Scientist: The target is a bacterial putative pterin-4-alpha-carbinolamine dehydratase.

Target sequence: MATFTETQINEHLAGLEGWTTDGVAIEKRFEFDDFKAAFDFMATAAPKIDALDHHPEWTNVYNRVDVRLSSHDVGGVTERDLELAGILDRIATAQ

Starting nanobody, numbered sequentially: EVQLVESGGGLVQAGGSLRLSCAASGSTLGDFSTRWYRQAPGKQRELVASIYLLGSTKYVDSVKGRFTISRDNAENTLYLQMNSLKPEDTAVYYCWDLGLDLSLPEYWGQGTQVTVSS

This is the structural model for those sequences.
Amino acid sequence: MATFTETQINEHLAGLEGWTTDGVAIEKRFEFDDFKAAFDFMATAAPKIDALDHHPEWTNVYNRVDVRLSSHDVGGVTERDLELAGILDRIATAQ
Amino acid sequence: EVQLVESGGGLVQAGGSLRLSCAASGSTLGDFSTRWYRQAPGKQRELVASIYLLGSTKYVDSVKGRFTISRDNAENTLYLQMNSLKPEDTAVYYCWDLGLDLSLPEYWGQGTQVTVSS
């Protein structure tokens, strides 16, 4: 699966809100009302992430979940990262 | 509710072709990656082919060059074109979709039987 250039990543991110890139990954901070909401977001996401077989690097501190997506097998951003970004956005909006 | 309905299976002689279809409702197949799996008698279900969000495809080695996965967004339908069929391709074929429903992790069709005679 082909990796995107930074220009291509930015073109794709224009259709998403709050995602940024350093050229090798895309990142977003999700903020929730409290810890339980942040944890519920991660718990709701987990089975879909497993079904896709594409796992994020993420950290939860209080009401925040910081997410970093990349395709480690090819060393960059692929359409699988964009797909997972869209899934996480939809789950967060449903919270 | 997401529903996936496979069709196009049947009995075919080795070397023949079949085209499988998976009609989706309650979900848009073009929003996420979609897949075909198969399960032969006494074996575990195995991934056959994937088509990803932007159209890239991946195949299990045993079907490369013979099978083609495709998606028609206007008809909300996933296809598997199966050429040069072998008796080893005999299985129940299932389509798979992640779905937009947050209550379940994934969705499966009921399957369509493909039987390849030697």

Colleague: Every structure and binding outcome here is a prediction, with no measurement behind it.

Scientist: The first step is R35N in the binder's CDR1, where arginine hydrogen-bonds to the backbone of target Ala51 and Leu52. Is it predicted to strengthen or weaken binding?

Colleague: To weaken it greatly, leaving no reliable pose. Asparagine is probably too short to reach that backbone. The starting design remains the template, our best so far.

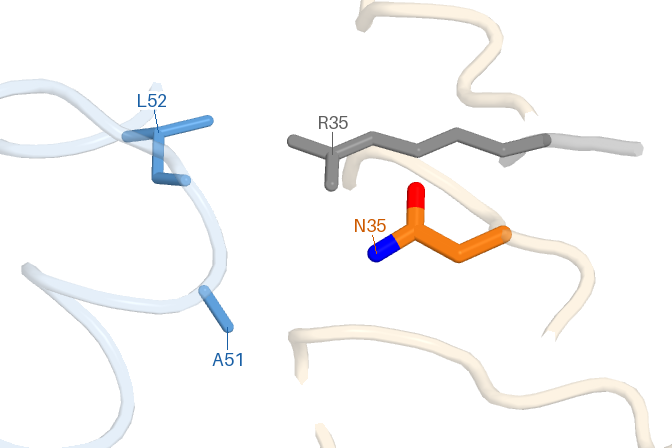
R35N beside target Ala51 and Leu52, with the old side chain gray, the new one orange and target residues blue. Dashes in these pictures mark polar contacts in a single prediction; some don't hold up in repeat predictions, and the text doesn't count them.

Scientist: Does R35W, replacing the same backbone-binding arginine, outperform the template?

Colleague: No, it underperforms badly in the prediction, again without a dependable pose. Tryptophan is large, but its rigid ring presumably cannot reproduce arginine's flexible reach and hydrogen bonding.

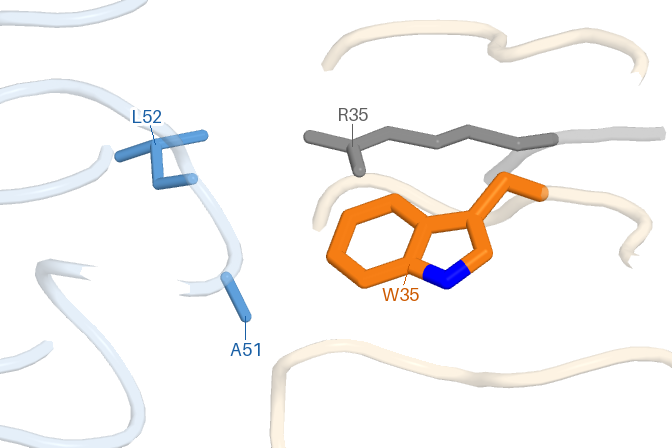
R35W with target Ala51 and Leu52.

Scientist: In CDR3, Pro105 rests against target Pro47. Does P105M cost us anything?

Colleague: Yes, a great deal of predicted binding, and the complex becomes uncertain. Proline restricts the backbone, so it may hold the loop in a shape that methionine cannot maintain.

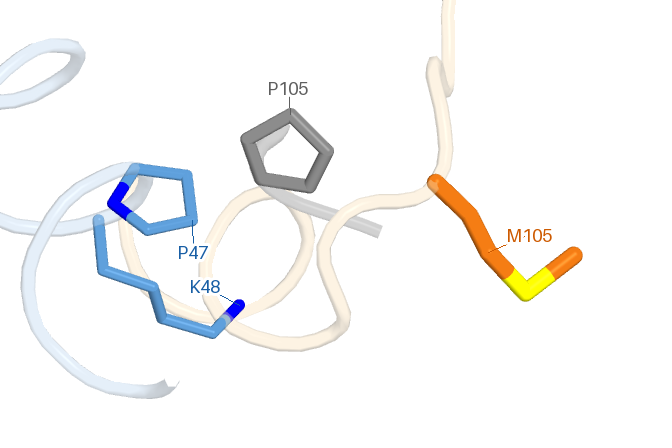
P105M laid onto the earlier design's pose, with target Pro47 and Lys48.

Scientist: CDR3's Leu98 touches target Lys48, Leu52 and Ile87, and its backbone hydrogen-bonds to Lys48. Any binding penalty from L98F?

Colleague: Yes, a predicted penalty. Phenylalanine keeps those neighbors and adds target Ala51, but the hydrogen bond goes, and binder Phe32 loses contact with target Glu83. The bulkier ring may shift the fit.

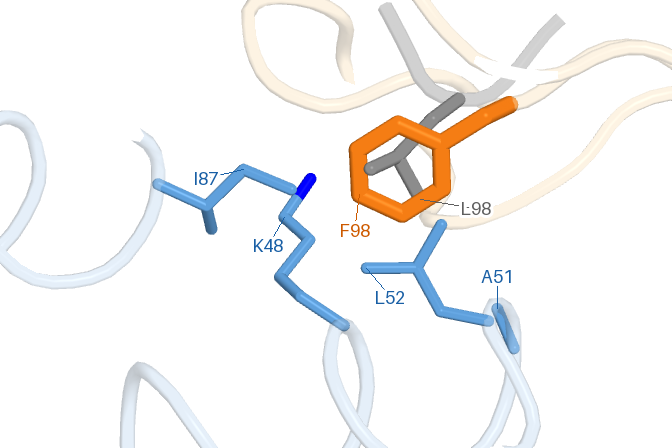
L98F with target Lys48, Ala51, Leu52 and Ile87.

Scientist: Phe32 in CDR1 lies against target Glu83, Ile87 and Arg90. Which way is F32R predicted to move binding?

Colleague: It is predicted to strengthen it, so this becomes the template. Arginine only grazes Glu83. Binder Leu53 gains a backbone hydrogen bond to target Glu79, while binder Leu98 leaves target Leu52. These contacts don't readily explain the gain.

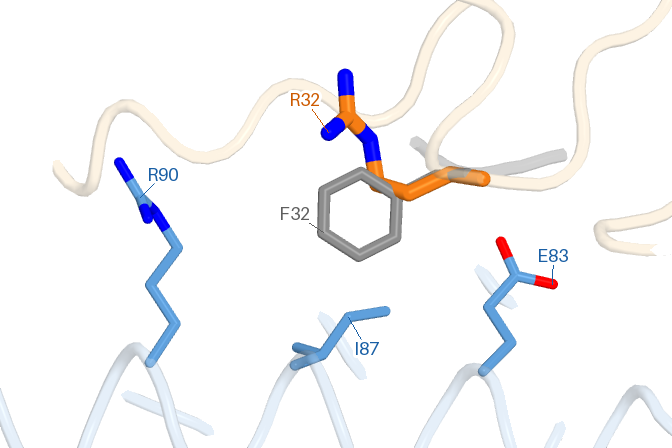
F32R with target Glu83, Ile87 and Arg90.

Scientist: Now L53F with L100M. CDR2's Leu53 has that bond to Glu79 and touches target Leu82 and Glu83; CDR3's Leu100 touches target Arg90. Does the pair outperform the template?

Colleague: No, it is predicted to underperform. Phe53 touches Glu79, Leu82 and Glu83 without the hydrogen bond, and Met100 still meets Arg90. Binder Leu98 loses its bond to target Lys48, and binder Lys58 approaches target Arg80, a possible repulsion. This step alone cannot apportion blame.

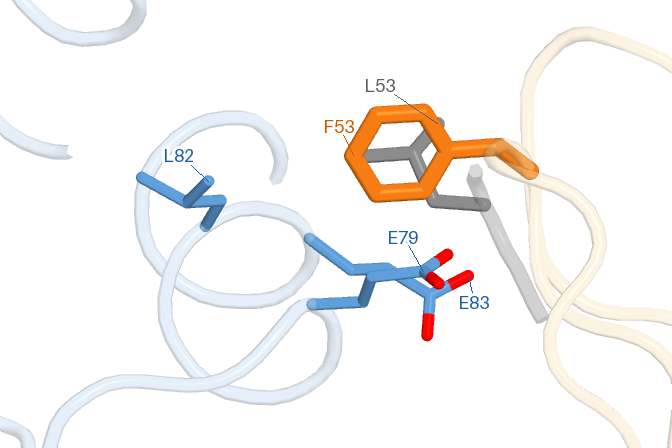
L53F with target Glu79, Leu82 and Glu83.

Scientist: Gly99 in CDR3 hydrogen-bonds through its backbone to target Lys48. Does G99I cost any binding?

Colleague: Yes, the predicted loss is severe, with no trustworthy pose. Glycine permits backbone angles and close approaches that branched isoleucine resists, and this loop may need them.

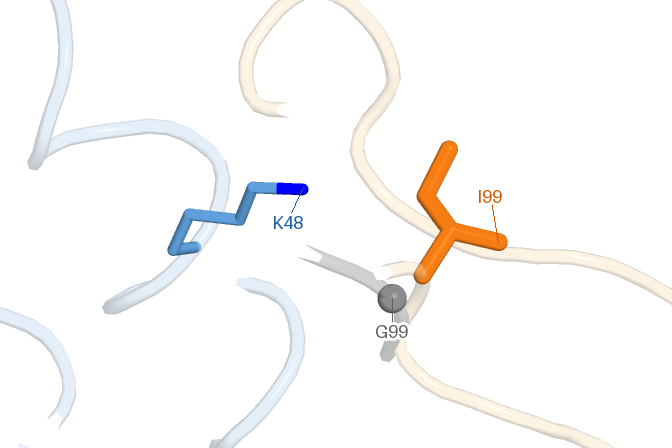
G99I with target Lys48.

Scientist: Any penalty from L53F alone, replacing the leucine beside target Glu79, Leu82 and Glu83?

Colleague: Yes, a heavy one in the prediction. The ring touches those residues, but its backbone bond to Glu79 disappears, although binder Ser56 gains one. Phenylalanine may be too bulky here. The earlier pair suffers less, suggesting that L100M softens the damage.

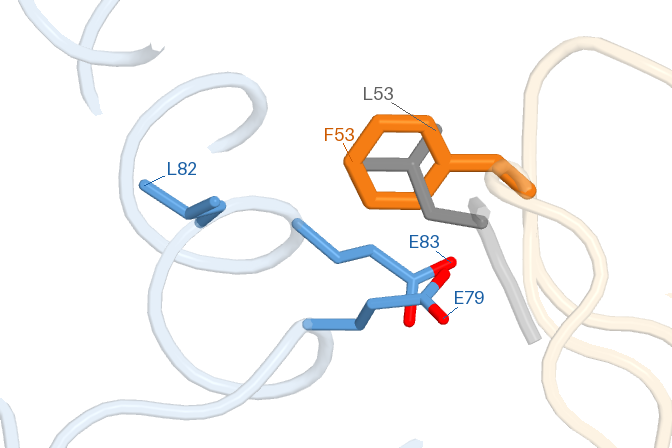
L53F alone, with target Glu79, Leu82 and Glu83.

Scientist: CDR3's Glu106 sits against target Ala51. Should E106V strengthen or weaken binding?

Colleague: It is predicted to weaken it. Valine hardly reaches Ala51, and binder Leu53 loses its bond to target Glu79, though binder Leu98 regains target Leu52. Glutamate's length, and perhaps its charge, seems to suit this spot.

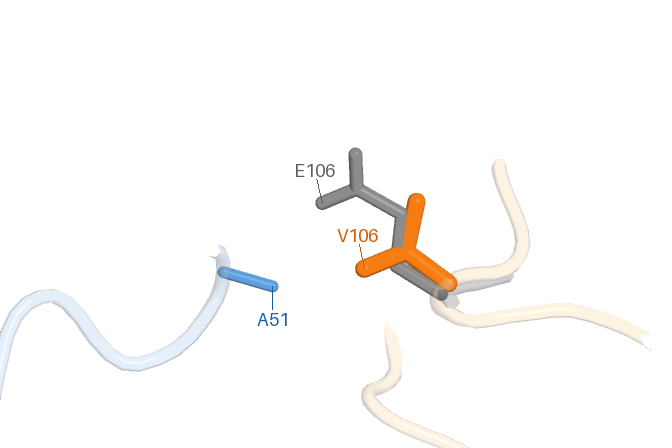
E106V with target Ala51.

Scientist: Back to binder Arg35 and its bonds to the backbone of target Ala51 and Leu52. Does R35M beat the template?

Colleague: No, its predicted binding falls far short, with no settled pose. Methionine is long and flexible, but cannot donate those hydrogen bonds. Alongside asparagine and tryptophan, it suggests the position needs both reach and arginine's charged tip.

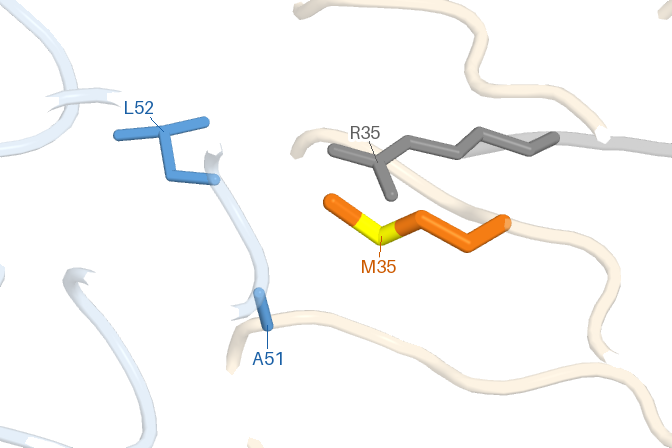
R35M with target Ala51 and Leu52.

Scientist: Lys58 in CDR2 has no lasting contact with the target. Does K58E cost us anything?

Colleague: No, it gains predicted binding and becomes the template. Glutamate forms a salt bridge with target Arg80 and touches target Met1. Binder Ser56 also engages Met1 and target Glu79, while binder Leu53 largely lets go. Pairing with Arg80 probably outweighs having the target's like-charged Asp73 nearby.

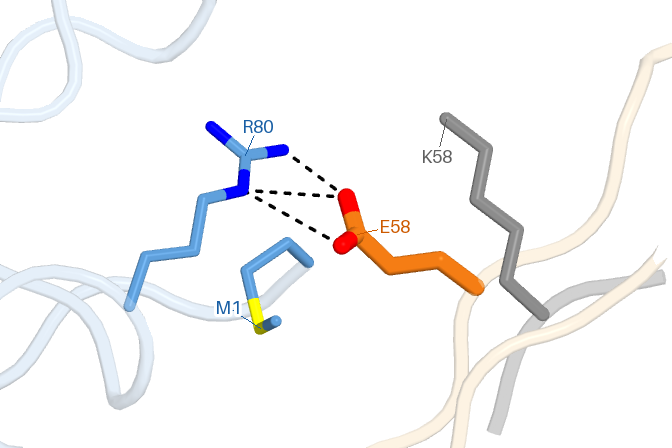
K58E with target Met1 and Arg80.

Scientist: CDR2's Leu54 touches target Phe4 and Glu79, with a backbone bond to Glu79, and Leu100 lies against target Arg90. Any penalty from L54A plus L100G?

Colleague: Yes, the model predicts one. Ala54 keeps the backbone bond and Gly100 makes one to Arg90, but both lose their side-chain packing. Burying less surface is a plausible cause, though either substitution could be responsible.

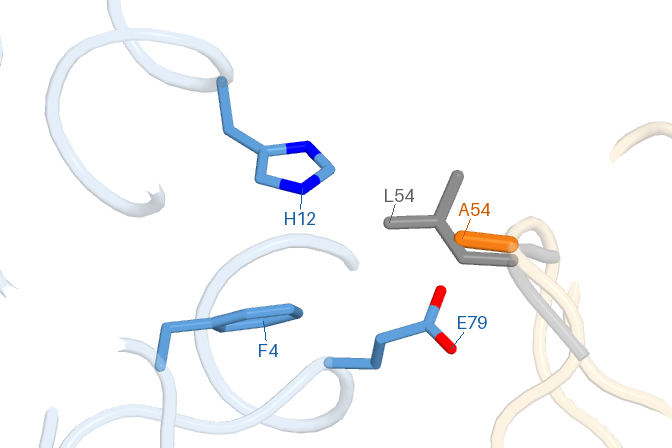
L54A with target Phe4, His12 and Glu79.

Scientist: Binder Arg32 only brushes target Glu83, as binder Leu53 now does target Glu79. Are R32Y and L53S together predicted to strengthen or weaken binding?

Colleague: To strengthen it, and both enter the template. Tyr32 lies against target Glu83 and Ile87 and hydrogen-bonds to target Arg90, while Ser53 bonds to Glu79 through its backbone. In CDR3, Leu100 bonds to Arg90 and Leu102 meets target Lys48, as Leu98 and Gly99 lose their Lys48 bonds. A restored ring and a less crowded CDR2 could both help, but their effects aren't separated.

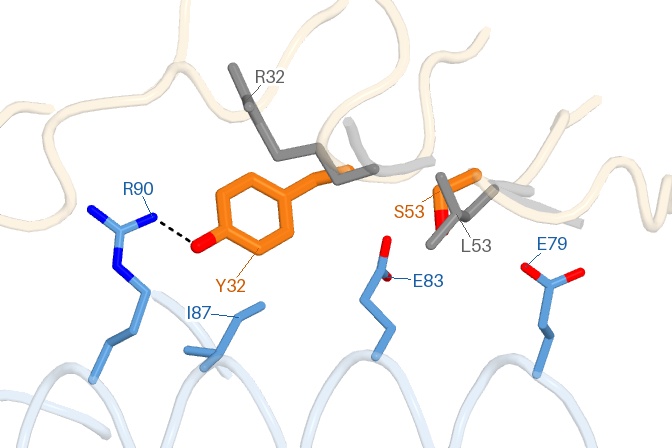
R32Y and L53S with target Glu79, Glu83, Ile87 and Arg90.

Scientist: Binder Leu98 now nestles against target Leu52 and Ile87. Does L98P outperform the template?

Colleague: No, they are predicted to perform alike, so leucine stays. Proline trades that packing for a backbone hydrogen bond to target Lys48. Binder Pro105 gains target Pro47, while binder Leu102 loses Ile87. The changes seem to cancel.

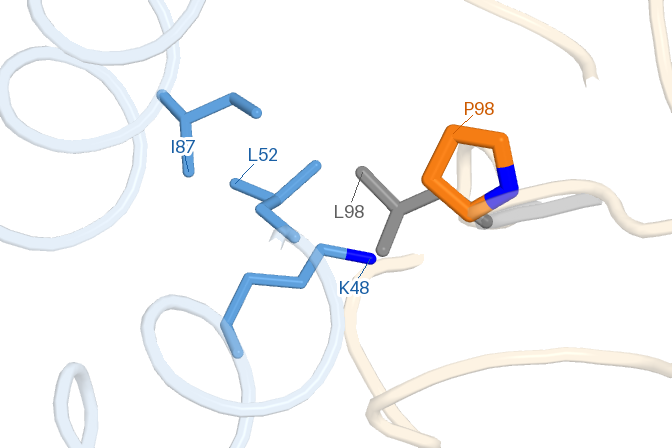
L98P with target Lys48, Leu52 and Ile87.

Scientist: Binder Tyr32 touches target Glu83 and Ile87 and hydrogen-bonds to target Arg90. Does Y32F cost anything?

Colleague: No, predicted binding holds, and the template keeps tyrosine. Phenylalanine lies against the same residues without the hydrogen bond, so the hydroxyl appears dispensable. Since arginine beats phenylalanine in an earlier template, preferences here may depend on the neighbors.

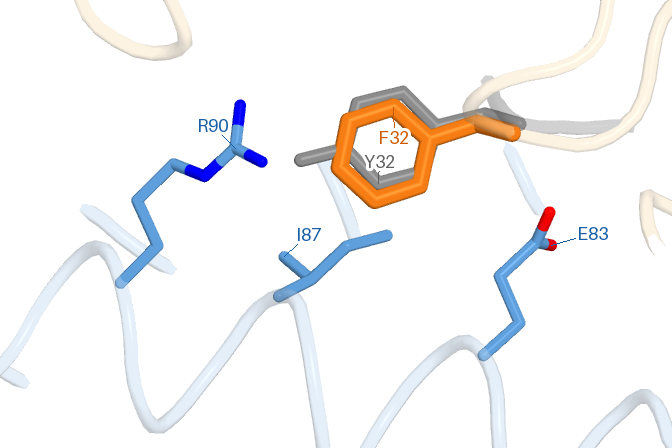
Y32F with target Glu83, Ile87 and Arg90.

Scientist: CDR1's Thr28 makes no steady contact, and Leu98 touches target Leu52 and Ile87. Any penalty from T28I with L98P?

Colleague: Yes, a computed penalty. Ile28 finds no stable partner either, and Pro98 again bonds to target Lys48. L98P alone is neutral, which implicates T28I or the combination, but the contacts don't reveal why.

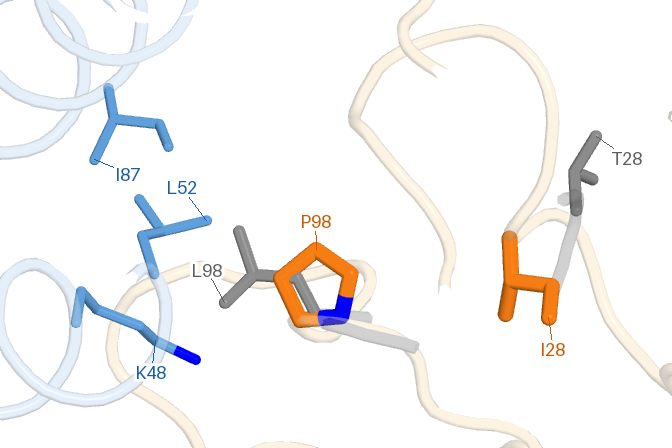
L98P and T28I, with target Lys48, Leu52 and Ile87.

Scientist: Ser33 in CDR1 hydrogen-bonds to target Glu83 through both backbone and side chain. Is S33Y predicted to strengthen or weaken binding?

Colleague: To weaken it sharply. Tyrosine keeps the backbone bond and touches target Leu52 and Glu83, but loses the side-chain bond. Binder Ser53 picks up bonds to Glu83, yet binder Tyr32 loses that residue, and CDR3 gives up contacts with target Arg90 and Lys48. The ring probably crowds a site suited to serine.

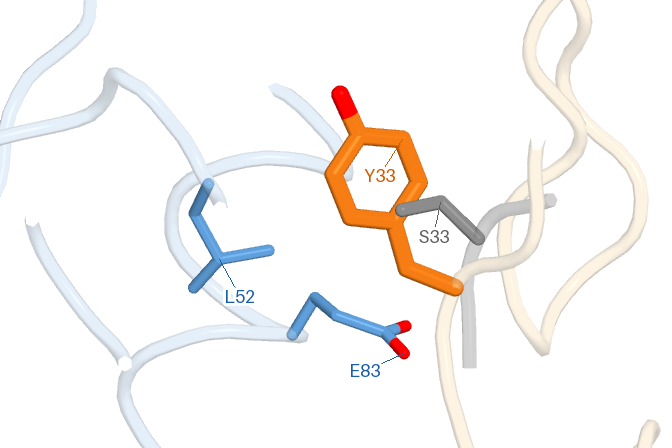
S33Y with target Leu52 and Glu83.

Scientist: CDR1's Asp31 has no persistent contact in this template, while Leu98 rests on target Leu52 and Ile87. Does D31I with L98P outperform the template?

Colleague: No, it underperforms in the prediction. Ile31 stays unengaged, and Pro98 makes its backbone bond to target Lys48. Given proline's neutrality alone, suspicion falls on D31I or the pairing. Asp31 forms a salt bridge with target Arg90 in the starting design, so its charge might still matter.

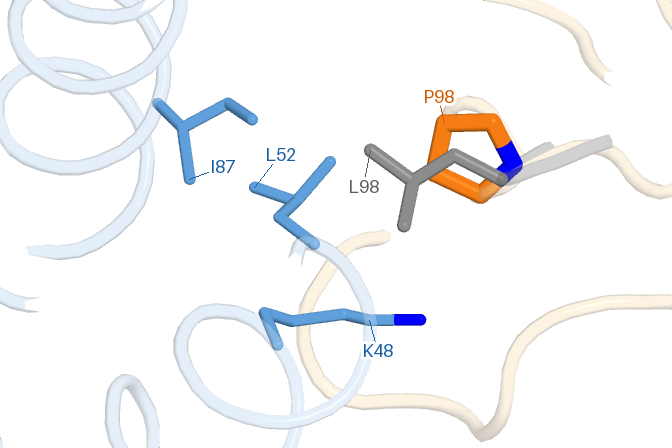
L98P with target Lys48, Leu52 and Ile87.

Scientist: Which design comes out best overall?

Colleague: The template carrying F32Y, L53S and K58E. It has a confidently modelled interface and is predicted to bind far better than the start.

Final sequence: EVQLVESGGGLVQAGGSLRLSCAASGSTLGDYSTRWYRQAPGKQRELVASIYSLGSTEYVDSVKGRFTISRDNAENTLYLQMNSLKPEDTAVYYCWDLGLDLSLPEYWGQGTQVTVSS

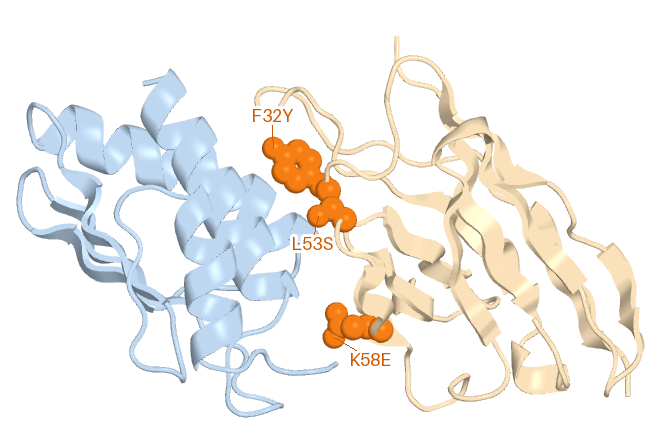
The final complex, with the target pale blue, the binder pale orange and side chains that differ from the start as orange spheres.

Scientist: So what does this target want from a binder?

Colleague: The predictions favor hydrogen bonds and charge pairs along its helices, supported by snug packing. In CDR1, they favor Arg35 reaching the target backbone at Leu52, and small, polar Ser33 bonding to target Glu83. Either tyrosine or phenylalanine at binder position 32 covers target Glu83, Ile87 and Arg90.

In CDR2, they favor an acidic residue at 58 facing target Arg80, with Tyr52, Ser53, Leu54 and Ser56 gathered around target Glu79. In CDR3, they favor keeping Gly99 and Pro105, probably for loop shape, and Glu106, which touches target Ala51 and pairs with target Lys48 in the final model. Leucines at 98 and 102 cover the nonpolar patch around target Ile87, though proline is tolerated at 98.

They argue against replacing Arg35, putting aromatic rings at binder positions 33, 53 or 98, and trimming Leu54 and Leu100 together. Isoleucine at 28 or 31 also looks unfavorable, at least alongside Pro98.